Student: The target is a PUA domain-containing protein, or possibly one domain of it, and the binder is a nanobody.

Target sequence: MMSKDWSIRKRRPVRRKHIAPLLKALEQSLGIDLSVDGAFLEMAEYGPWQMVFVNKVAIAIEVKNDDNERFAFLTLRGFLEHNDAAKWVEVDHGAIPFLMNGADCMVAGVQAADETIEKGELVWIRDMTHKKPLAIGWSIMAGSEMAEASKGKGIKTLHWFGDELWEMES

Starting nanobody: QVQLQESGGGLVQAGGSLRLSCTTSGFTSSIYAVSWFRQAPGEEREFVGRITASYGDTRYADSVKGRFTISRDNAKNTFYLQMNSLKTEDTAVYYCAAVLYDGDTKYWGQGTQVTVSS

Where is the site?

Tutor: It covers mostly helices and loops, around target residues Asp92 to Phe98, Met106 to Gln111, and Ala147 to Lys153. Numbering is sequential along each chain, with no antibody scheme. All structures and outcomes here are predictions, with no measurements behind them.

Student: Is the binder improved by changing aspartate 104 to glutamate?

Tutor: It appears not; predicted binding worsens sharply. Asp104, in CDR3, has no stable contact with the target, and the mutant cannot be placed reliably, so contacts don't explain the drop. The starting design remains the current lead.

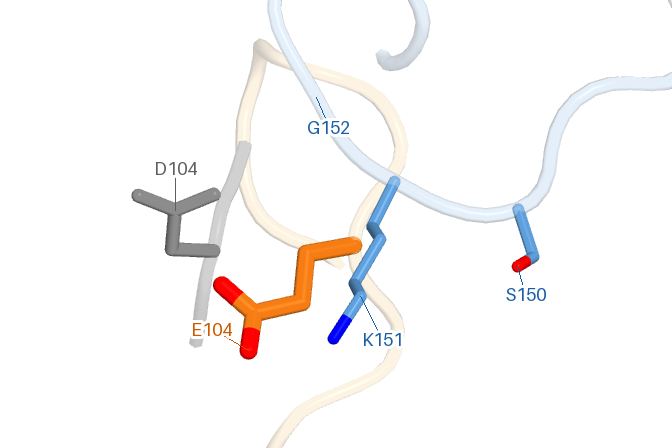
Aspartate 104 to glutamate, overlaid on the lead's pose, with the old side chain gray, the new one orange, and target Ser150, Lys151 and Gly152 blue. Only one of the repeated predictions is pictured each time, with dashes for its possible hydrogen bonds; the text counts only contacts that most of the models share.

Student: Suppose we change tyrosine 55 to phenylalanine. What happens?

Tutor: Predicted binding hardly changes. Either CDR2 ring rests against target His93 and Gly94, suggesting that the hydroxyl adds little. The current lead keeps tyrosine.

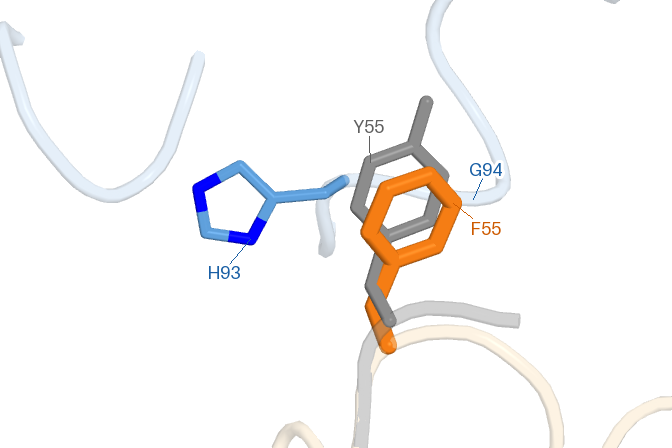
Tyrosine 55 to phenylalanine, beside target His93 and Gly94.

Student: Which way does affinity move with arginine 50 to valine plus aspartate 57 to serine?

Tutor: Steeply downward, in the prediction. In CDR2, Arg50 forms a salt bridge with target Asp92 and hydrogen bonds to Gln111 and the Ala108 backbone. Binder Asp57 hydrogen bonds to target His93. The mutant has no dependable pose; its smaller side chains may fail to bridge these gaps, but neither can be blamed alone.

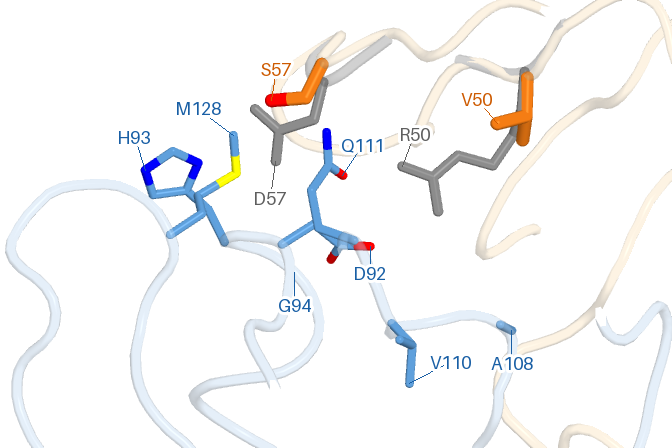
Arginine 50 to valine and aspartate 57 to serine, overlaid near target Asp92, His93, Ala108 and Gln111.

Student: Does binding survive tyrosine 101 to isoleucine with aspartate 102 to tyrosine?

Tutor: No, it is predicted to weaken greatly. In CDR3, Tyr101 lies against target Ala95, Phe98 and Met106 and bonds to the Met106 backbone, while binder Asp102 only grazes that methionine. No convincing pose emerges. Losing a ring from this nonpolar patch could hurt, though either mutation may be responsible.

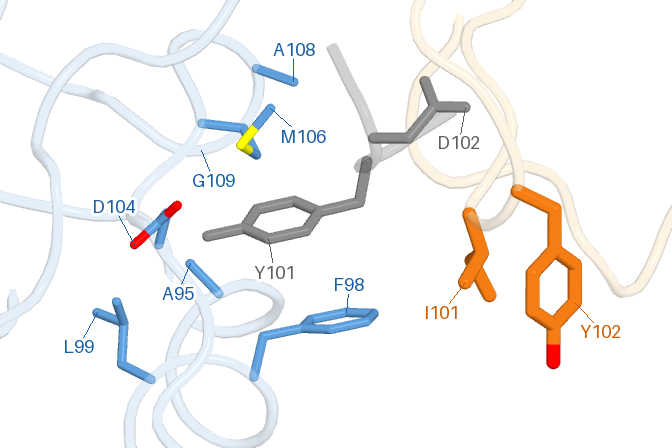
Tyrosine 101 to isoleucine and aspartate 102 to tyrosine, overlaid near target Ala95, Phe98 and Met106.

Student: Does tyrosine 55 to lysine with threonine 58 to alanine reduce affinity?

Tutor: Yes, computed affinity falls a long way, and the pose becomes uncertain. Lysine probably replaces the flat ring against target His93 and Gly94 poorly. Binder Thr58 merely brushes target Gln111, but its effect isn't separated out.

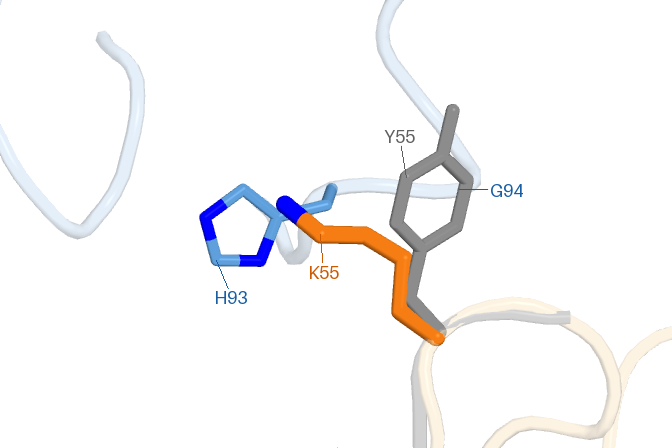
Tyrosine 55 to lysine, overlaid near target His93 and Gly94.

Student: Is the binder improved by valine 34 to leucine plus lysine 106 to alanine?

Tutor: It appears so; predicted binding improves, and this mutant becomes the current lead. Position 34, in CDR1, has no steady target contact either way. In CDR3, Lys106 bonds to the target's Ser150 backbone, whereas Ala106 sits against target Lys151. Removing a positive charge near that lysine may help, though the pairing leaves the credit unclear.

Elsewhere, binder Phe47 now meets target Glu148. Binder Arg50 gives up its salt bridge and earlier hydrogen bonds, instead touching target Ala108 and bonding to the Ala147 backbone.

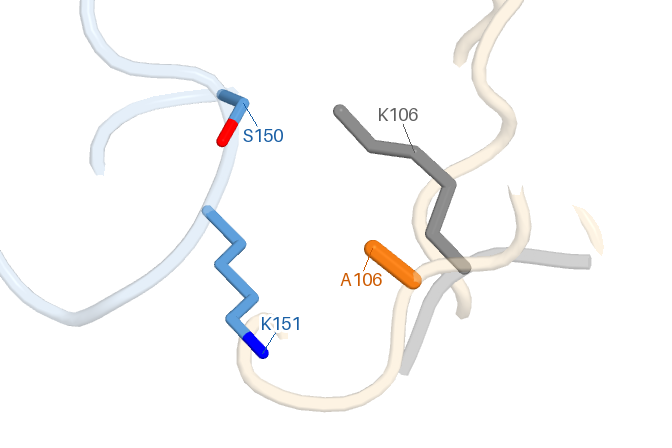
Lysine 106 to alanine, beside target Ser150 and Lys151.

Student: Suppose we introduce aspartate 57 to asparagine. What happens?

Tutor: Binding is expected to weaken severely. Binder Asp57 sits near target Asp92, so removing a like charge looks attractive, yet no reliable pose results. Its hydrogen bonds to the side chain and backbone of target His93 may need the carboxylate's two acceptor oxygens.

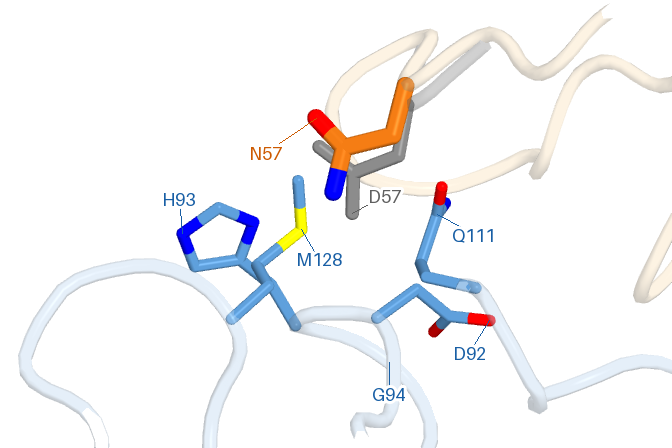
Aspartate 57 to asparagine, overlaid near target Asp92, His93 and Met128.

Student: Which way does affinity move with aspartate 104 to glutamate plus alanine 106 to leucine?

Tutor: Upward, by prediction, and both join the current lead. Asp104 only skims target Lys151 to Lys153, while the longer Glu104 reaches against target Met106 and Gly152. Binder Leu106 keeps the contact with target Lys151, perhaps covering more of its hydrocarbon stem. Binder Arg50 and Trp108 lose their packing against target Ala108 and Ser150, respectively. Glu104 alone fares badly in the starting design, so its effect seems to depend on its surroundings.

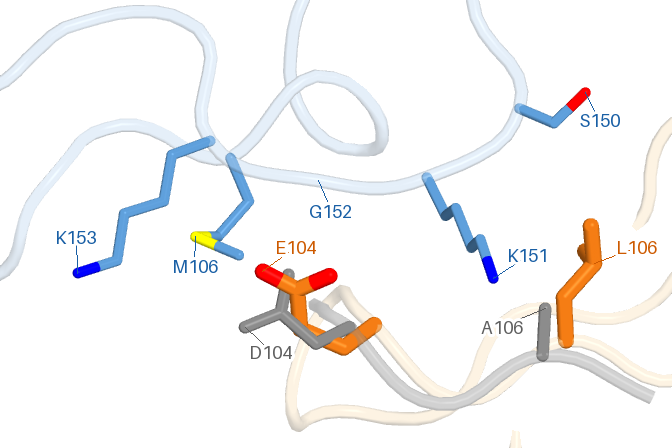
Aspartate 104 to glutamate and alanine 106 to leucine, beside target Met106, Lys151 and Gly152.

Student: Does binding survive tyrosine 55 to isoleucine with glycine 103 to asparagine?

Tutor: No, modelled binding is far weaker, with no trustworthy pose. Gly103, in CDR3, makes a backbone-to-backbone hydrogen bond with target Gly152, a close approach that a side chain might obstruct. The ring against target His93 and Gly94 goes too, so either mutation could matter.

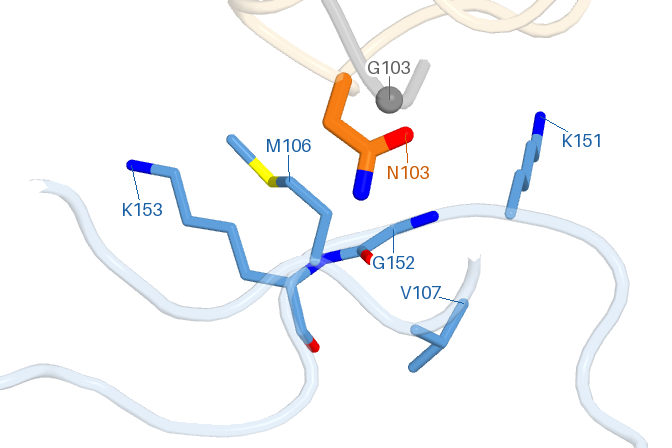
Glycine 103 to asparagine, near target Met106, Val107 and Gly152.

Student: Does arginine 50 to isoleucine with aspartate 57 to threonine reduce affinity?

Tutor: Yes, the predicted loss is large. Ile50 touches target Ala108 and Ser150 but cannot make arginine's hydrogen bonds, now to the target's Ala147 and Ala149 backbones. Thr57 bonds to target Asp92 in place of His93, and binder Tyr32 loses its bonds to target Asp92 and Ala95. New bonds from binder Thr52 and Arg59 apparently don't compensate.

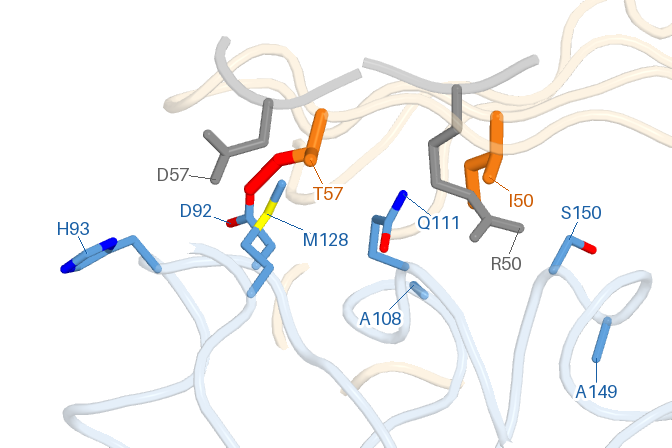
Arginine 50 to isoleucine and aspartate 57 to threonine, beside target Asp92, His93, Ala108 and Ser150.

Student: Is the binder improved by tyrosine 32 to lysine?

Tutor: It appears not; computed binding is much worse. Tyr32, in CDR1, nestles against target Asp92, Gly94 and Ala108, hydrogen bonding to Asp92 and the Ala95 backbone. Lysine could in principle pair with that aspartate, but yields no clear pose, suggesting that the ring and hydroxyl matter more than opposite charge.

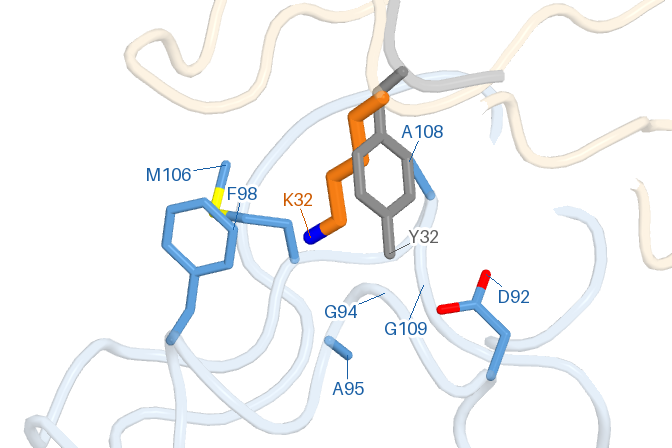
Tyrosine 32 to lysine, near target Asp92, Gly94, Ala95 and Ala108.

Student: Suppose we change aspartate 102 to leucine. What happens?

Tutor: Predicted binding weakens greatly. Both residues scarcely reach target Met106, so their own contacts don't explain it. However, binder Gly103 loses its bond to target Gly152, Arg50 its bond to target Ala149, and Phe47 its contact with target Glu148. Aspartate may help hold CDR3 in shape.

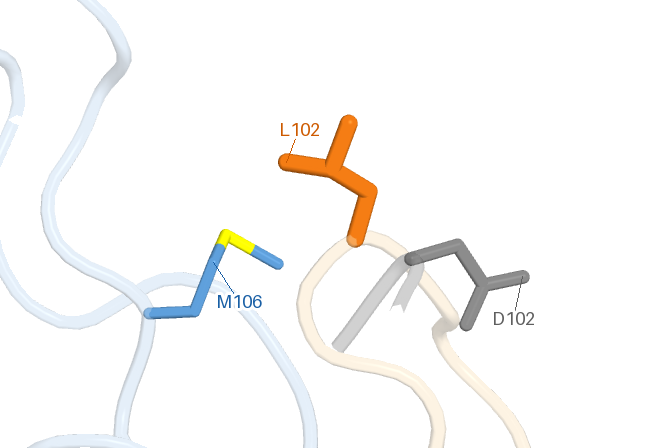
Aspartate 102 to leucine, beside target Met106.

Student: Which way does affinity move with tyrosine 32 to lysine plus glycine 103 to alanine?

Tutor: Far downward, as modelled, without a settled pose. The tyrosine's bonds to target Asp92 and Ala95 are removed, and alanine might crowd the backbone bond to target Gly152. Since Lys32 alone is already very damaging, this says little about alanine.

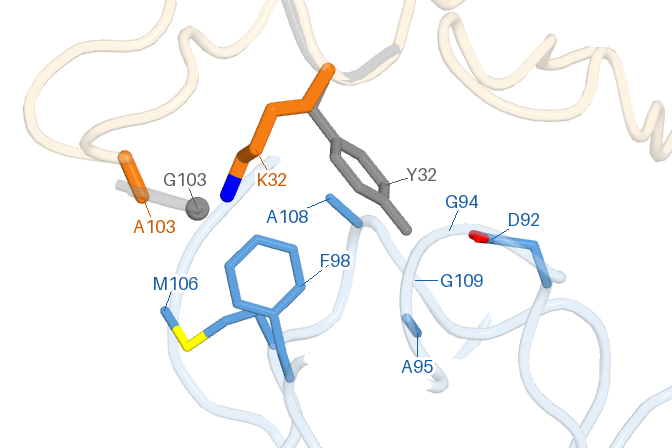
Tyrosine 32 to lysine and glycine 103 to alanine, overlaid near target Asp92, Ala95 and Met106.

Student: Does binding survive aspartate 57 to leucine intact?

Tutor: No, it is expected to weaken sharply, and the placement is unreliable. Leucine might suit nearby target Met128, but its side chain cannot hydrogen bond to His93. Like asparagine, it points to a need for the carboxylate.

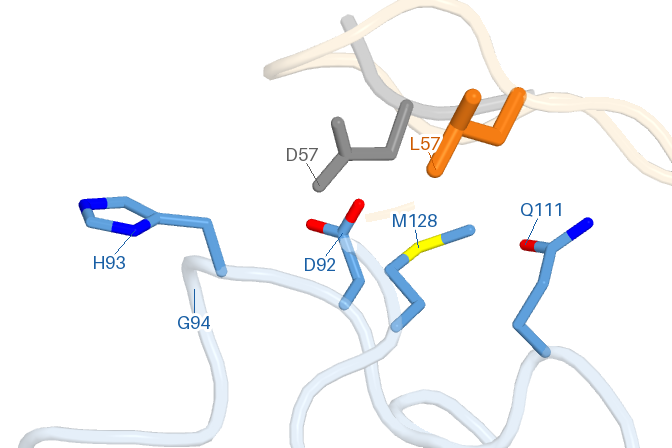
Aspartate 57 to leucine, near target Asp92, His93 and Met128.

Student: Does tyrosine 101 to phenylalanine with leucine 106 to glutamate reduce affinity?

Tutor: Yes, predicted affinity drops, though less drastically, and the current lead stands. Phe101 keeps tyrosine's contact with target Phe98. Glu106 still touches target Lys151 and adds a bond to Ser150, but binder Val99 and Glu104 lose contact with target Ala108 and Met106, respectively. Partly burying a charge may cost more than the bond returns, or the missing hydroxyl may matter.

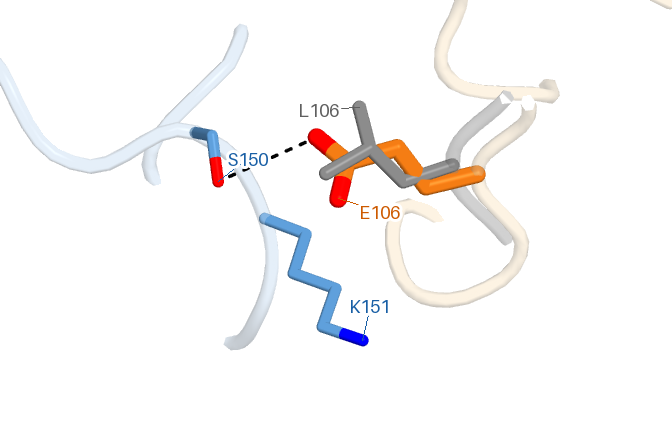
Leucine 106 to glutamate, beside target Ser150 and Lys151.

Student: Is the binder improved by arginine 59 to leucine?

Tutor: It appears so; modelled binding strengthens, making this the current lead. In CDR2, Leu59 keeps arginine's packing against target Gln111 and Ala147, while giving up a salt bridge to Glu148 and a bond to the Gln111 backbone. Binder Arg50 trades its backbone bond at target Ala149 for ones at Ala108 and Val110. Removing a nearby positive charge may let it settle better. Binder Val99 and Glu104 lose the same contacts as in the previous mutant, so those losses alone seem not to be decisive.

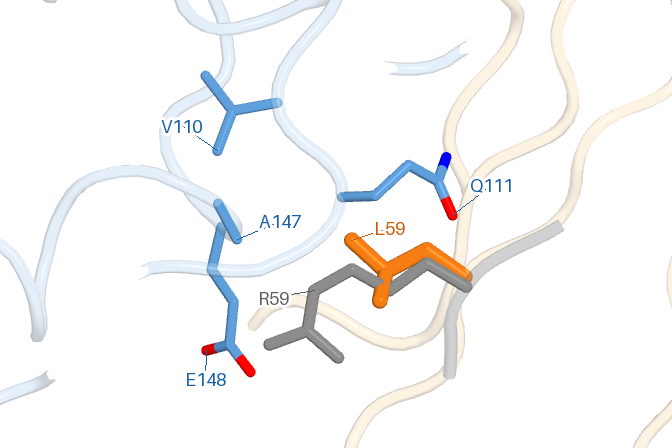
Arginine 59 to leucine, beside target Val110, Gln111, Ala147 and Glu148.

Student: Which design ranks best overall?

Tutor: That one, with Leu34, Leu59, Glu104 and Leu106. It is predicted to bind far better than the start, with a confidently modelled interface.

Its sequence: QVQLQESGGGLVQAGGSLRLSCTTSGFTSSIYALSWFRQAPGEEREFVGRITASYGDTLYADSVKGRFTISRDNAKNTFYLQMNSLKTEDTAVYYCAAVLYDGETLYWGQGTQVTVSS

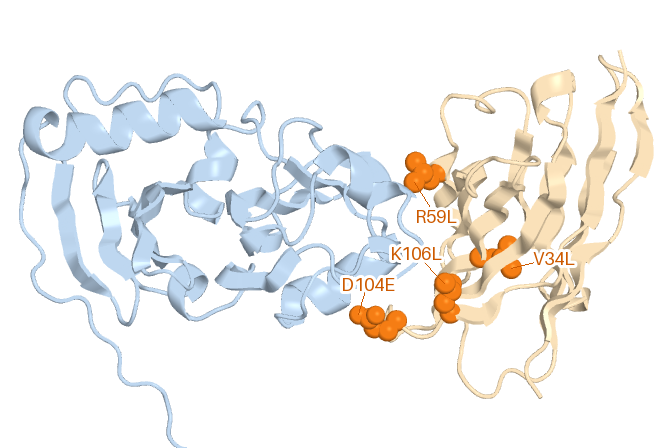
The final complex, with the target pale blue, the binder pale orange, and side chains that differ from the start as orange spheres.

Student: What does this target want from a binder?

Tutor: Around target Asp92 to Ala95, the predictions favor tyrosine at binder position 32, aspartate at 57, and an aromatic ring at 55. They also favor leucine over arginine at 59, and retaining Asp102 despite its slight contact.

On the weaker evidence of paired mutations, they favor Arg50 to bond to the target's backbone, a ring at 101 against target Phe98, Gly103 beside target Gly152, and a nonpolar residue at 106 against target Lys151. Glu104 does well only in designs that also carry Leu34 and Leu106.

They argue against lysine at 32, asparagine or leucine at 57, leucine at 102, and probably nonaromatic residues at 55. At this site, shape and hydrogen bonding appear to be better guides than simply pairing opposite charges.